User: The target is a virulence protein from Bacteroidales. What site does this nanobody address?

Target: MSRGIITISETDAVTMPTAPVWMMQFEIADLFGVFSCNVRKAIRAIYKNNELNEADTMRYIRQPDGISYDVYNLELVIAIAFRICSKESALFRRFIINEISTTKRETPVTLFVSCGRSNNRWYS

Starting nanobody: QVQLVESGGGLVQPGGSLRLSCVASGFTFSSYTILIYGWFRQAPGKEREGLSLILDHKNSRTSYSDSVKGRFTISRDNAKNTVYLQMNSLKPEDTAVYYCVALLVTSSSFDHYWGQGTQVTVSS

Predicted structure:
């Protein structure tokens, strides 16, 4: 079983995994350069305020050795990033901005409608 | 289909203020999907610049770039699916096309949707 884990390098580069993100509290704490208690407090506030649903953002993993742990998905990690004040959380929020700026998923349908006319019927 | 429509751009003198609006429609999402709105701008011959982000959930949180922090304020009206950018103390350097963006978070990646943009010109 492979869990996607987000990291920030020594050169302040955010690395997104290819596997779906599922991170433990201490992994999130390491990511944002804070103590696990800060992460736990943020998680409690998010769920208490119904900002995200626990059933959809957390999983319980039981290992064969009997040790169990909770893991949290990307949506929760992002919500935590907006609650924590650290250099690393600011870097992560900036990374989100840069991802938006560099992707190709603009909305061509909106541009088509805004151009006001396209009866471009294609004939082969 | 997702649609974002910006309005409120125009010509303003240095030191003036403008308020941009972005009306969002056509989203199909569950209450468990994190949605982020943002404002970006692009001046002629320059790269797109991310200005501000706001989480679209209860107790919305915001983030700002250093270039606009203190002058620009992002907010949203949860009843109208509308995001605002209040721009104060405008400078000629703020002249650009301003874009509204919506970001829908997936398991390890982001889908995003752009508006058509609205022109802001700061000139005496």
């Amino acid at each position: 079983m492979s869990r996607g884990i987000i990291t920030i390098s020594e050169t302040d580069a955010v690395t997104m995994p290819t596997a779906p993100v599922w991170m433990m509290q201490f992994e999130i704490a390491d990511l944002f350069g804070v103590f696990s208690c800060n992460v736990r407090k943020a998680i409690r506030a998010i769920y208490k305020n119904n900002e995200l649903n626990e059933a959809d953002t957390m999983r319980y993993i039981r290992q064969p050795d009997g040790i169990s742990y909770d893991v949290y998905n990307l949506e929760l990690v992002i919500a935590i990033a907006f609650r924590i004040c650290s250099k690393e959380s600011a870097l992560f929020r900036r990374f989100i901005i840069n991802e938006i700026s560099t992707t190709k998923r603009e909305t061509p349908v909106t541009l088509f409608v805004s151009c006001g006319r396209s009866n471009n019927r294609w004939y082969s | 289909q997702v649609q974002l429509v910006e309005s409120g751009g125009g010509l303003v003198q240095p030191g003036g203020s403008l308020r941009l609006s972005c009306v969002a429609s056509g989203f199909t999402f569950s209450s468990y999907t994190i949605l982020i709105y943002g404002w970006f701008r692009q001046a002629p011959g320059k790269e797109r610049e991310g200005l501000s982000l706001i989480l679209d959930h209860k107790n919305s949180r915001t983030s700002y770039s250093d270039s606009v922090k203190g002058r620009f304020t992002i907010s949203r009206d949860n009843a109208k699916n509308t995001v605002y950018l209040q721009m104060n103390s405008l400078k000629p350097e703020d002249t650009a096309v301003y874009y509204c963006v919506a970001l829908l978070v997936t398991s390890s990646s982001f889908d995003h949707y752009w508006g058509q943009g609205t022109q802001v010109t700061v000139s005496s």

Advisor: A mostly helical surface, where the target's hydrophobic Leu74, Ile78, Phe82, Ile96, Ile97 and Ile100 lie among charged side chains, with a loop around Pro20 also taking part. All structures and binding effects here are computed, not measured. Numbering is sequential along each chain and follows no antibody scheme. Each trial swaps binder residues in the template, the best design so far.

User: What about Ser108 to Val, Phe110 to Arg, Asp111 to Gln and Tyr113 to Gln in CDR3?

Advisor: This variant is predicted to bind worse. Its pose is uncertain, but the swaps remove a ring lying against target Ile78 and an acid paired with target Arg105. Either could matter.

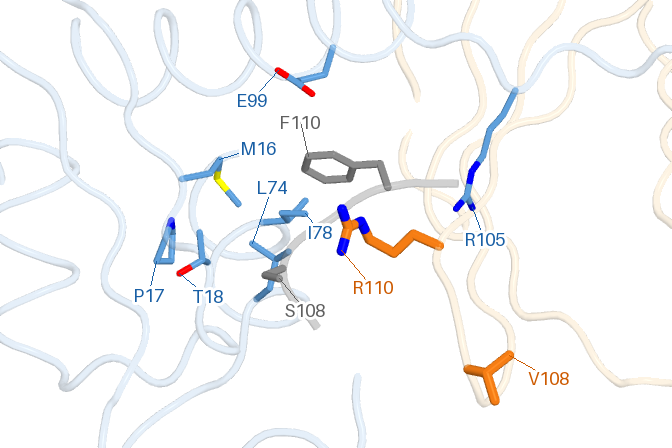
Phe110 to Arg and Ser108 to Val overlaid on the template's pose, with old side chains gray, new ones orange, and target residues, including Thr18 and Ile78, blue. Throughout, dashed lines are the polar contacts of just the one model drawn; the text goes by what most predictions agree on, which may be fewer bonds.

User: Thr33 to Gly, Asn59 to Arg, Val105 to Ile and Phe110 to Ile?

Advisor: A predicted loss. In the template, Asn59 hydrogen-bonds to target Glu51, while Val105 and Phe110 share target Ile78. The variant cannot be placed reliably, leaving the cause unresolved.

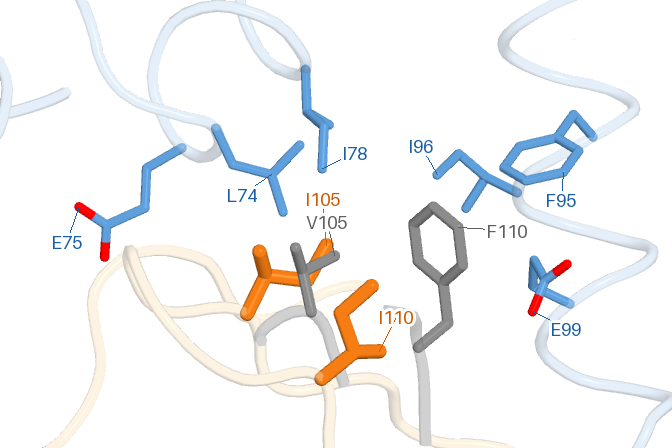
Val105 to Ile and Phe110 to Ile near target Leu74, Ile78 and Glu99.

User: Thr106 to Val?

Advisor: It probably scores below the template. This CDR3 threonine only grazes target Leu74, and with no dependable new pose, the contacts offer no explanation.

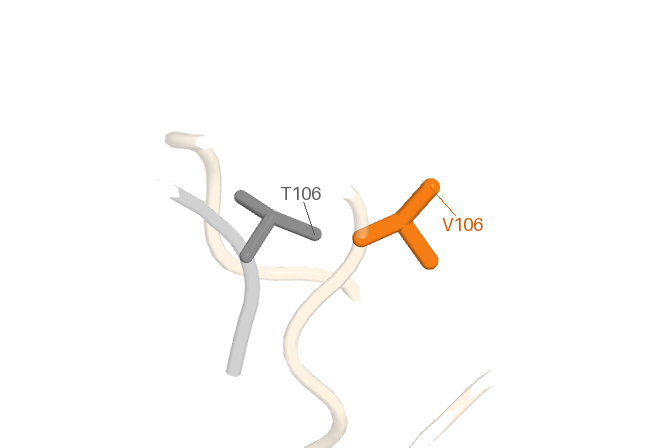
Thr106 to Val overlaid on the template's pose, with no target residue close enough to draw.

User: Tyr32 to Ile, Thr33 to Ile, Thr106 to Ile and Asp111 to Gly?

Advisor: Together they are expected to hurt. Losing Tyr32's contact with target Asn53 or Asp111's salt bridge may contribute, although the new arrangement is unclear.

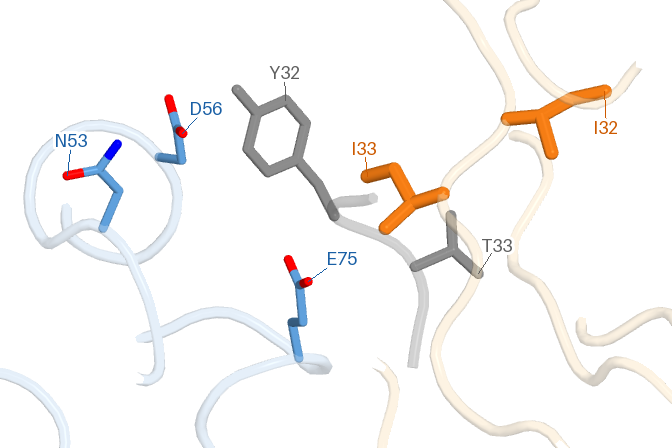
Thr33 to Ile and Tyr32 to Ile near target Asn53, Asp56 and Glu75.

User: Val101 to Tyr?

Advisor: That is computed to be unfavorable. Val101, in CDR3, rests on target Ile100. A tyrosine ring may be too bulky there, but no trustworthy pose confirms this.

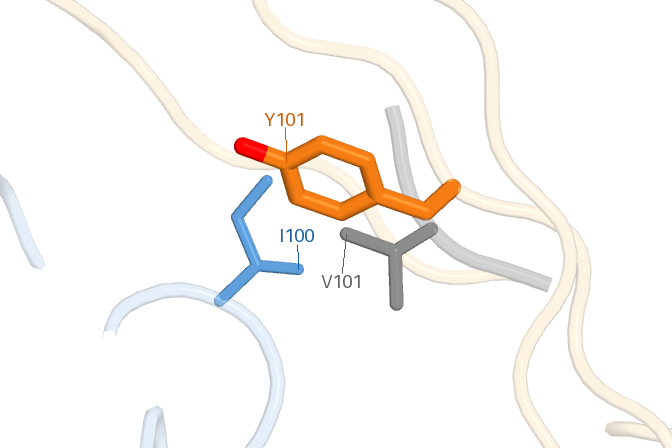
Val101 to Tyr beside target Ile100.

User: Val105 to Pro?

Advisor: A large predicted gain, and the variant becomes the template. Proline touches target Leu74, Glu75 and Ile78, just as valine does, but the binder shifts. Its Leu53 now reaches target Ile96 and Ile100, and its Arg48 meets target Ser101. It gives up some framework contacts, including Ser63's hydrogen bond to target Arg93. Proline restricts the backbone, so it may hold CDR3 in a shape that suits the hydrophobic patch.

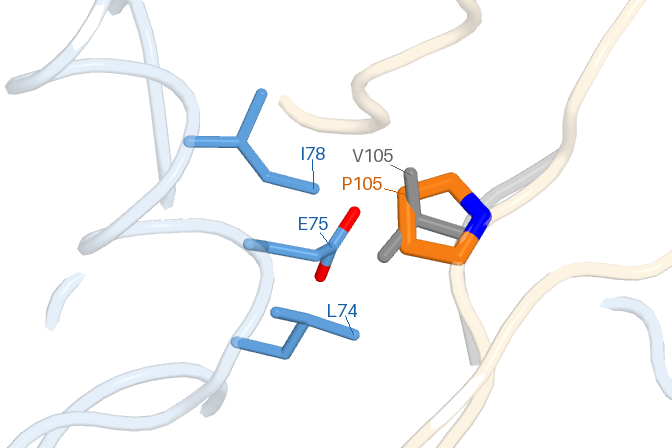
Val105 to Pro against target Leu74, Glu75 and Ile78.

User: Ser31 to Asn, Tyr32 to Val, Leu53 to Tyr and Ser107 to Phe?

Advisor: The set scores far below the template. In a shifted pose, Tyr53 in CDR2 keeps target Phe82 and Ile97 but loses Ile96 and Ile100, suggesting that a flat ring fits less well than branched leucine. Val32 also loses tyrosine's packing on target Asn50, Leu52 and Asn53, so the blame may be shared.

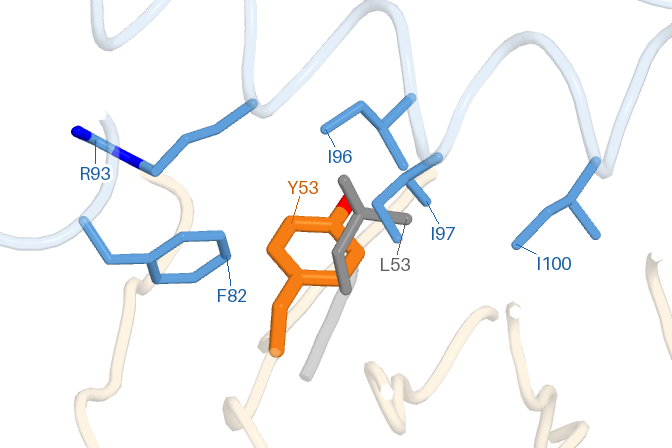
Leu53 to Tyr among target Phe82, Ile96, Ile97 and Ile100.

User: Gly26 to Lys, Ser31 to Thr, Leu55 to Ala and Ser107 to Tyr?

Advisor: This is predicted to bind far worse. The pose moves, yet the contacts explain little: Ala55 still touches target Phe82, and Tyr107 keeps the backbone hydrogen bond to target Val21. Alanine may cover less of that ring, or losing Gly26 may strain CDR1.

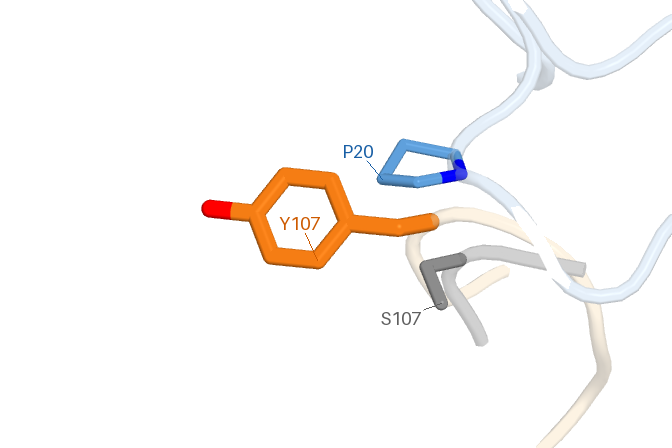
Ser107 to Tyr beside target Pro20.

User: Val101 to Ile?

Advisor: Predicted binding is essentially unchanged, so valine stays. Isoleucine keeps the contact with target Ile100, while a shift takes binder Pro105 off target Leu74. The extra carbon seems merely tolerated.

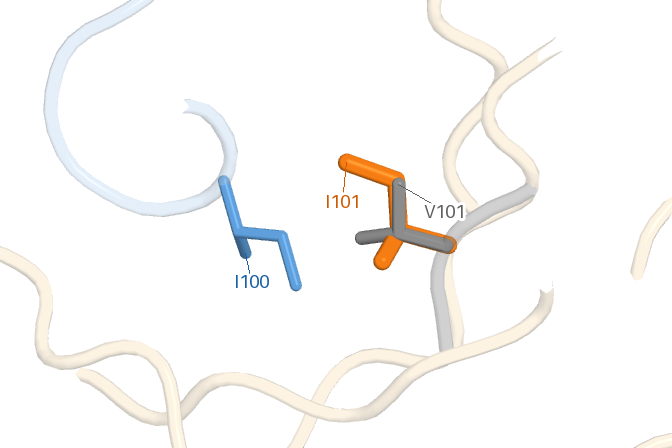
Val101 to Ile beside target Ile100.

User: Ile34 to Leu, Lys58 to Arg, Arg61 to Leu and Ser109 to Gly?

Advisor: They score about level with the template and are not kept. Leu34 retains the backbone hydrogen bond to target Glu75 and trades target Ala79 for Ile78. Leu61 removes a positive charge near target Arg83 but also stops packing against it. Arg58 forms a salt bridge with target Glu51 while bringing its own charge near that same arginine. These effects may cancel.

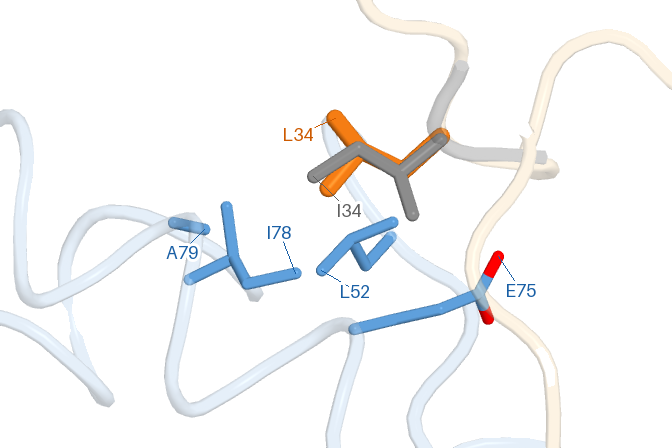
Ile34 to Leu near target Glu75, Ile78 and Ala79.

User: Ile36 to Val?

Advisor: The swap is expected to hurt. Ile36 in CDR1 sits against target Ile78, which the shorter valine only brushes, so side-chain reach appears to matter.

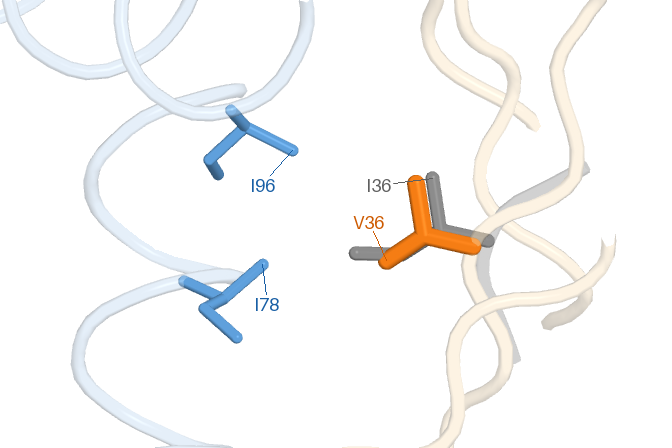
Ile36 to Val near target Ile78 and Ile96.

User: Tyr32 to Asn, Ile34 to Leu, Lys58 to Arg and Arg61 to Met?

Advisor: This combination is computed to be favorable, and all four swaps enter the template. Met61 in CDR2 preserves packing on target Phe82 and Arg83 without arginine's charge, plausibly relieving repulsion. Leu34 again reaches target Ile78, Asn32 keeps target Leu52 and Asn53, and Arg58 makes only glancing contact. No swap is isolated, so none earns sole credit.

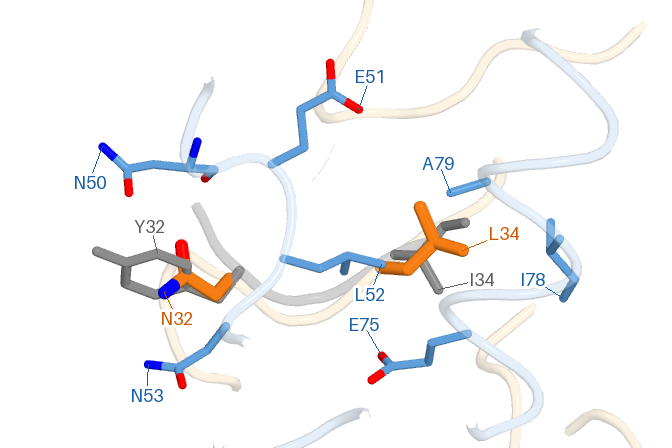
Tyr32 to Asn and Ile34 to Leu near target Leu52, Asn53, Glu75 and Ile78.

User: His112 to Tyr?

Advisor: It brings a predicted loss. His112 in CDR3 hydrogen-bonds to both the side chain and backbone of target Glu99, whereas tyrosine only leans on target Thr103. Binder Ser108 also loses its bond to the backbone of target Thr18. The missing polar contacts probably outweigh new packing elsewhere.

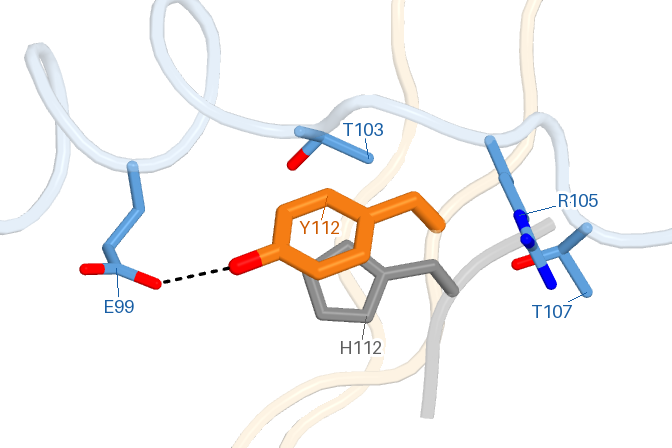
His112 to Tyr near target Glu99 and Thr103.

User: Asn32 to Tyr, Leu53 to Tyr, Ser107 to Met and His112 to Tyr?

Advisor: The predicted loss is large. Positions 32 and 107 keep their partners as the pose shifts, but Tyr53 again misses target Ile96 and Ile100, and Tyr112 lacks the hydrogen bonds to target Glu99. Those two are the likeliest causes.

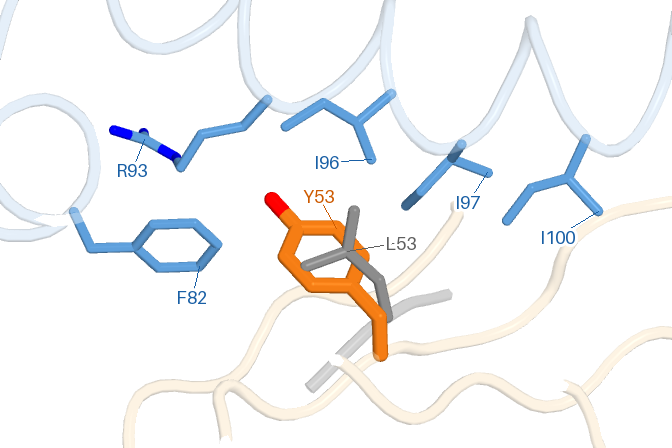
Leu53 to Tyr with target Phe82, Arg93, Ile96, Ile97 and Ile100.

User: Met61 to Pro?

Advisor: That is computed to be strongly unfavorable. Proline loses target Phe82 and Arg83 and finds no lasting partner. The binder shifts, pulling Leu53 off target Ile100 and breaking His112's bond to the backbone of target Glu99. Proline lacks methionine's reach and may also distort CDR2.

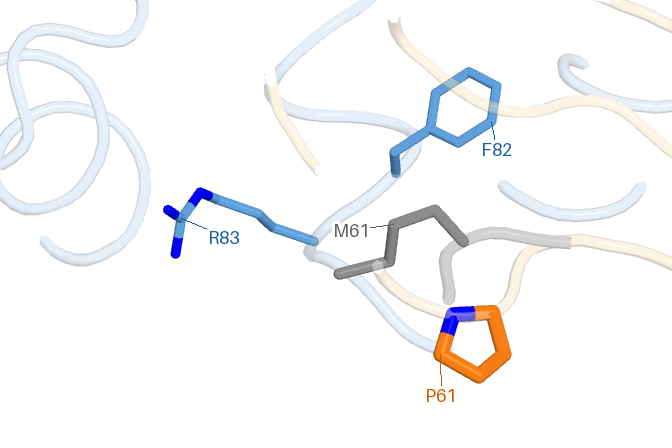
Met61 to Pro near target Phe82 and Arg83.

User: Which design is best overall?

Advisor: The one carrying Val105 to Pro, Tyr32 to Asn, Ile34 to Leu, Lys58 to Arg and Arg61 to Met. It has a confidently modelled interface and is predicted to bind far better than the start.

Final nanobody: QVQLVESGGGLVQPGGSLRLSCVASGFTFSSNTLLIYGWFRQAPGKEREGLSLILDHRNSMTSYSDSVKGRFTISRDNAKNTVYLQMNSLKPEDTAVYYCVALLPTSSSFDHYWGQGTQVTVSS

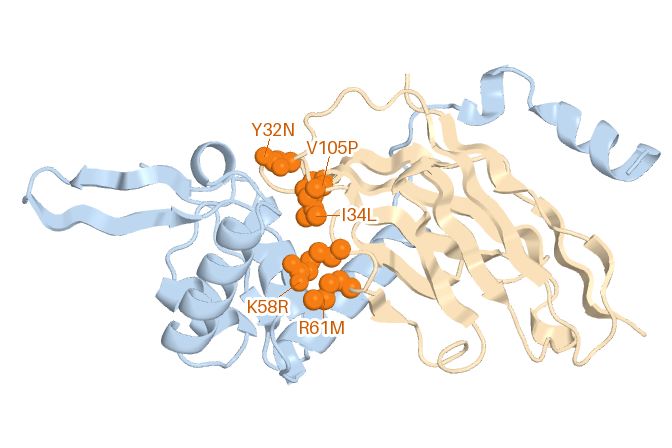
The final complex, with the target pale blue, the binder pale orange and the changed side chains as orange spheres.

User: What does this target want from a binder?

Advisor: The predictions favor aliphatic side chains of the right size on its hydrophobic helices: binder Leu34, Ile36 and Pro105 around target Ile78, Leu53 spanning target Phe82 and Ile100, and valine or isoleucine at binder position 101. Pro105 has the clearest individual support. Around that core, they favor a long, uncharged Met61 beside target Arg83 and His112 hydrogen-bonded to target Glu99, with backbone bonds from binder positions 34 and 107 retained.

They disfavor tyrosine at binder positions 101 and 112, a shorter side chain at 36, and proline at 61. Tyrosine at 53 and bulky residues at 107 also look risky, though both appear only alongside other swaps.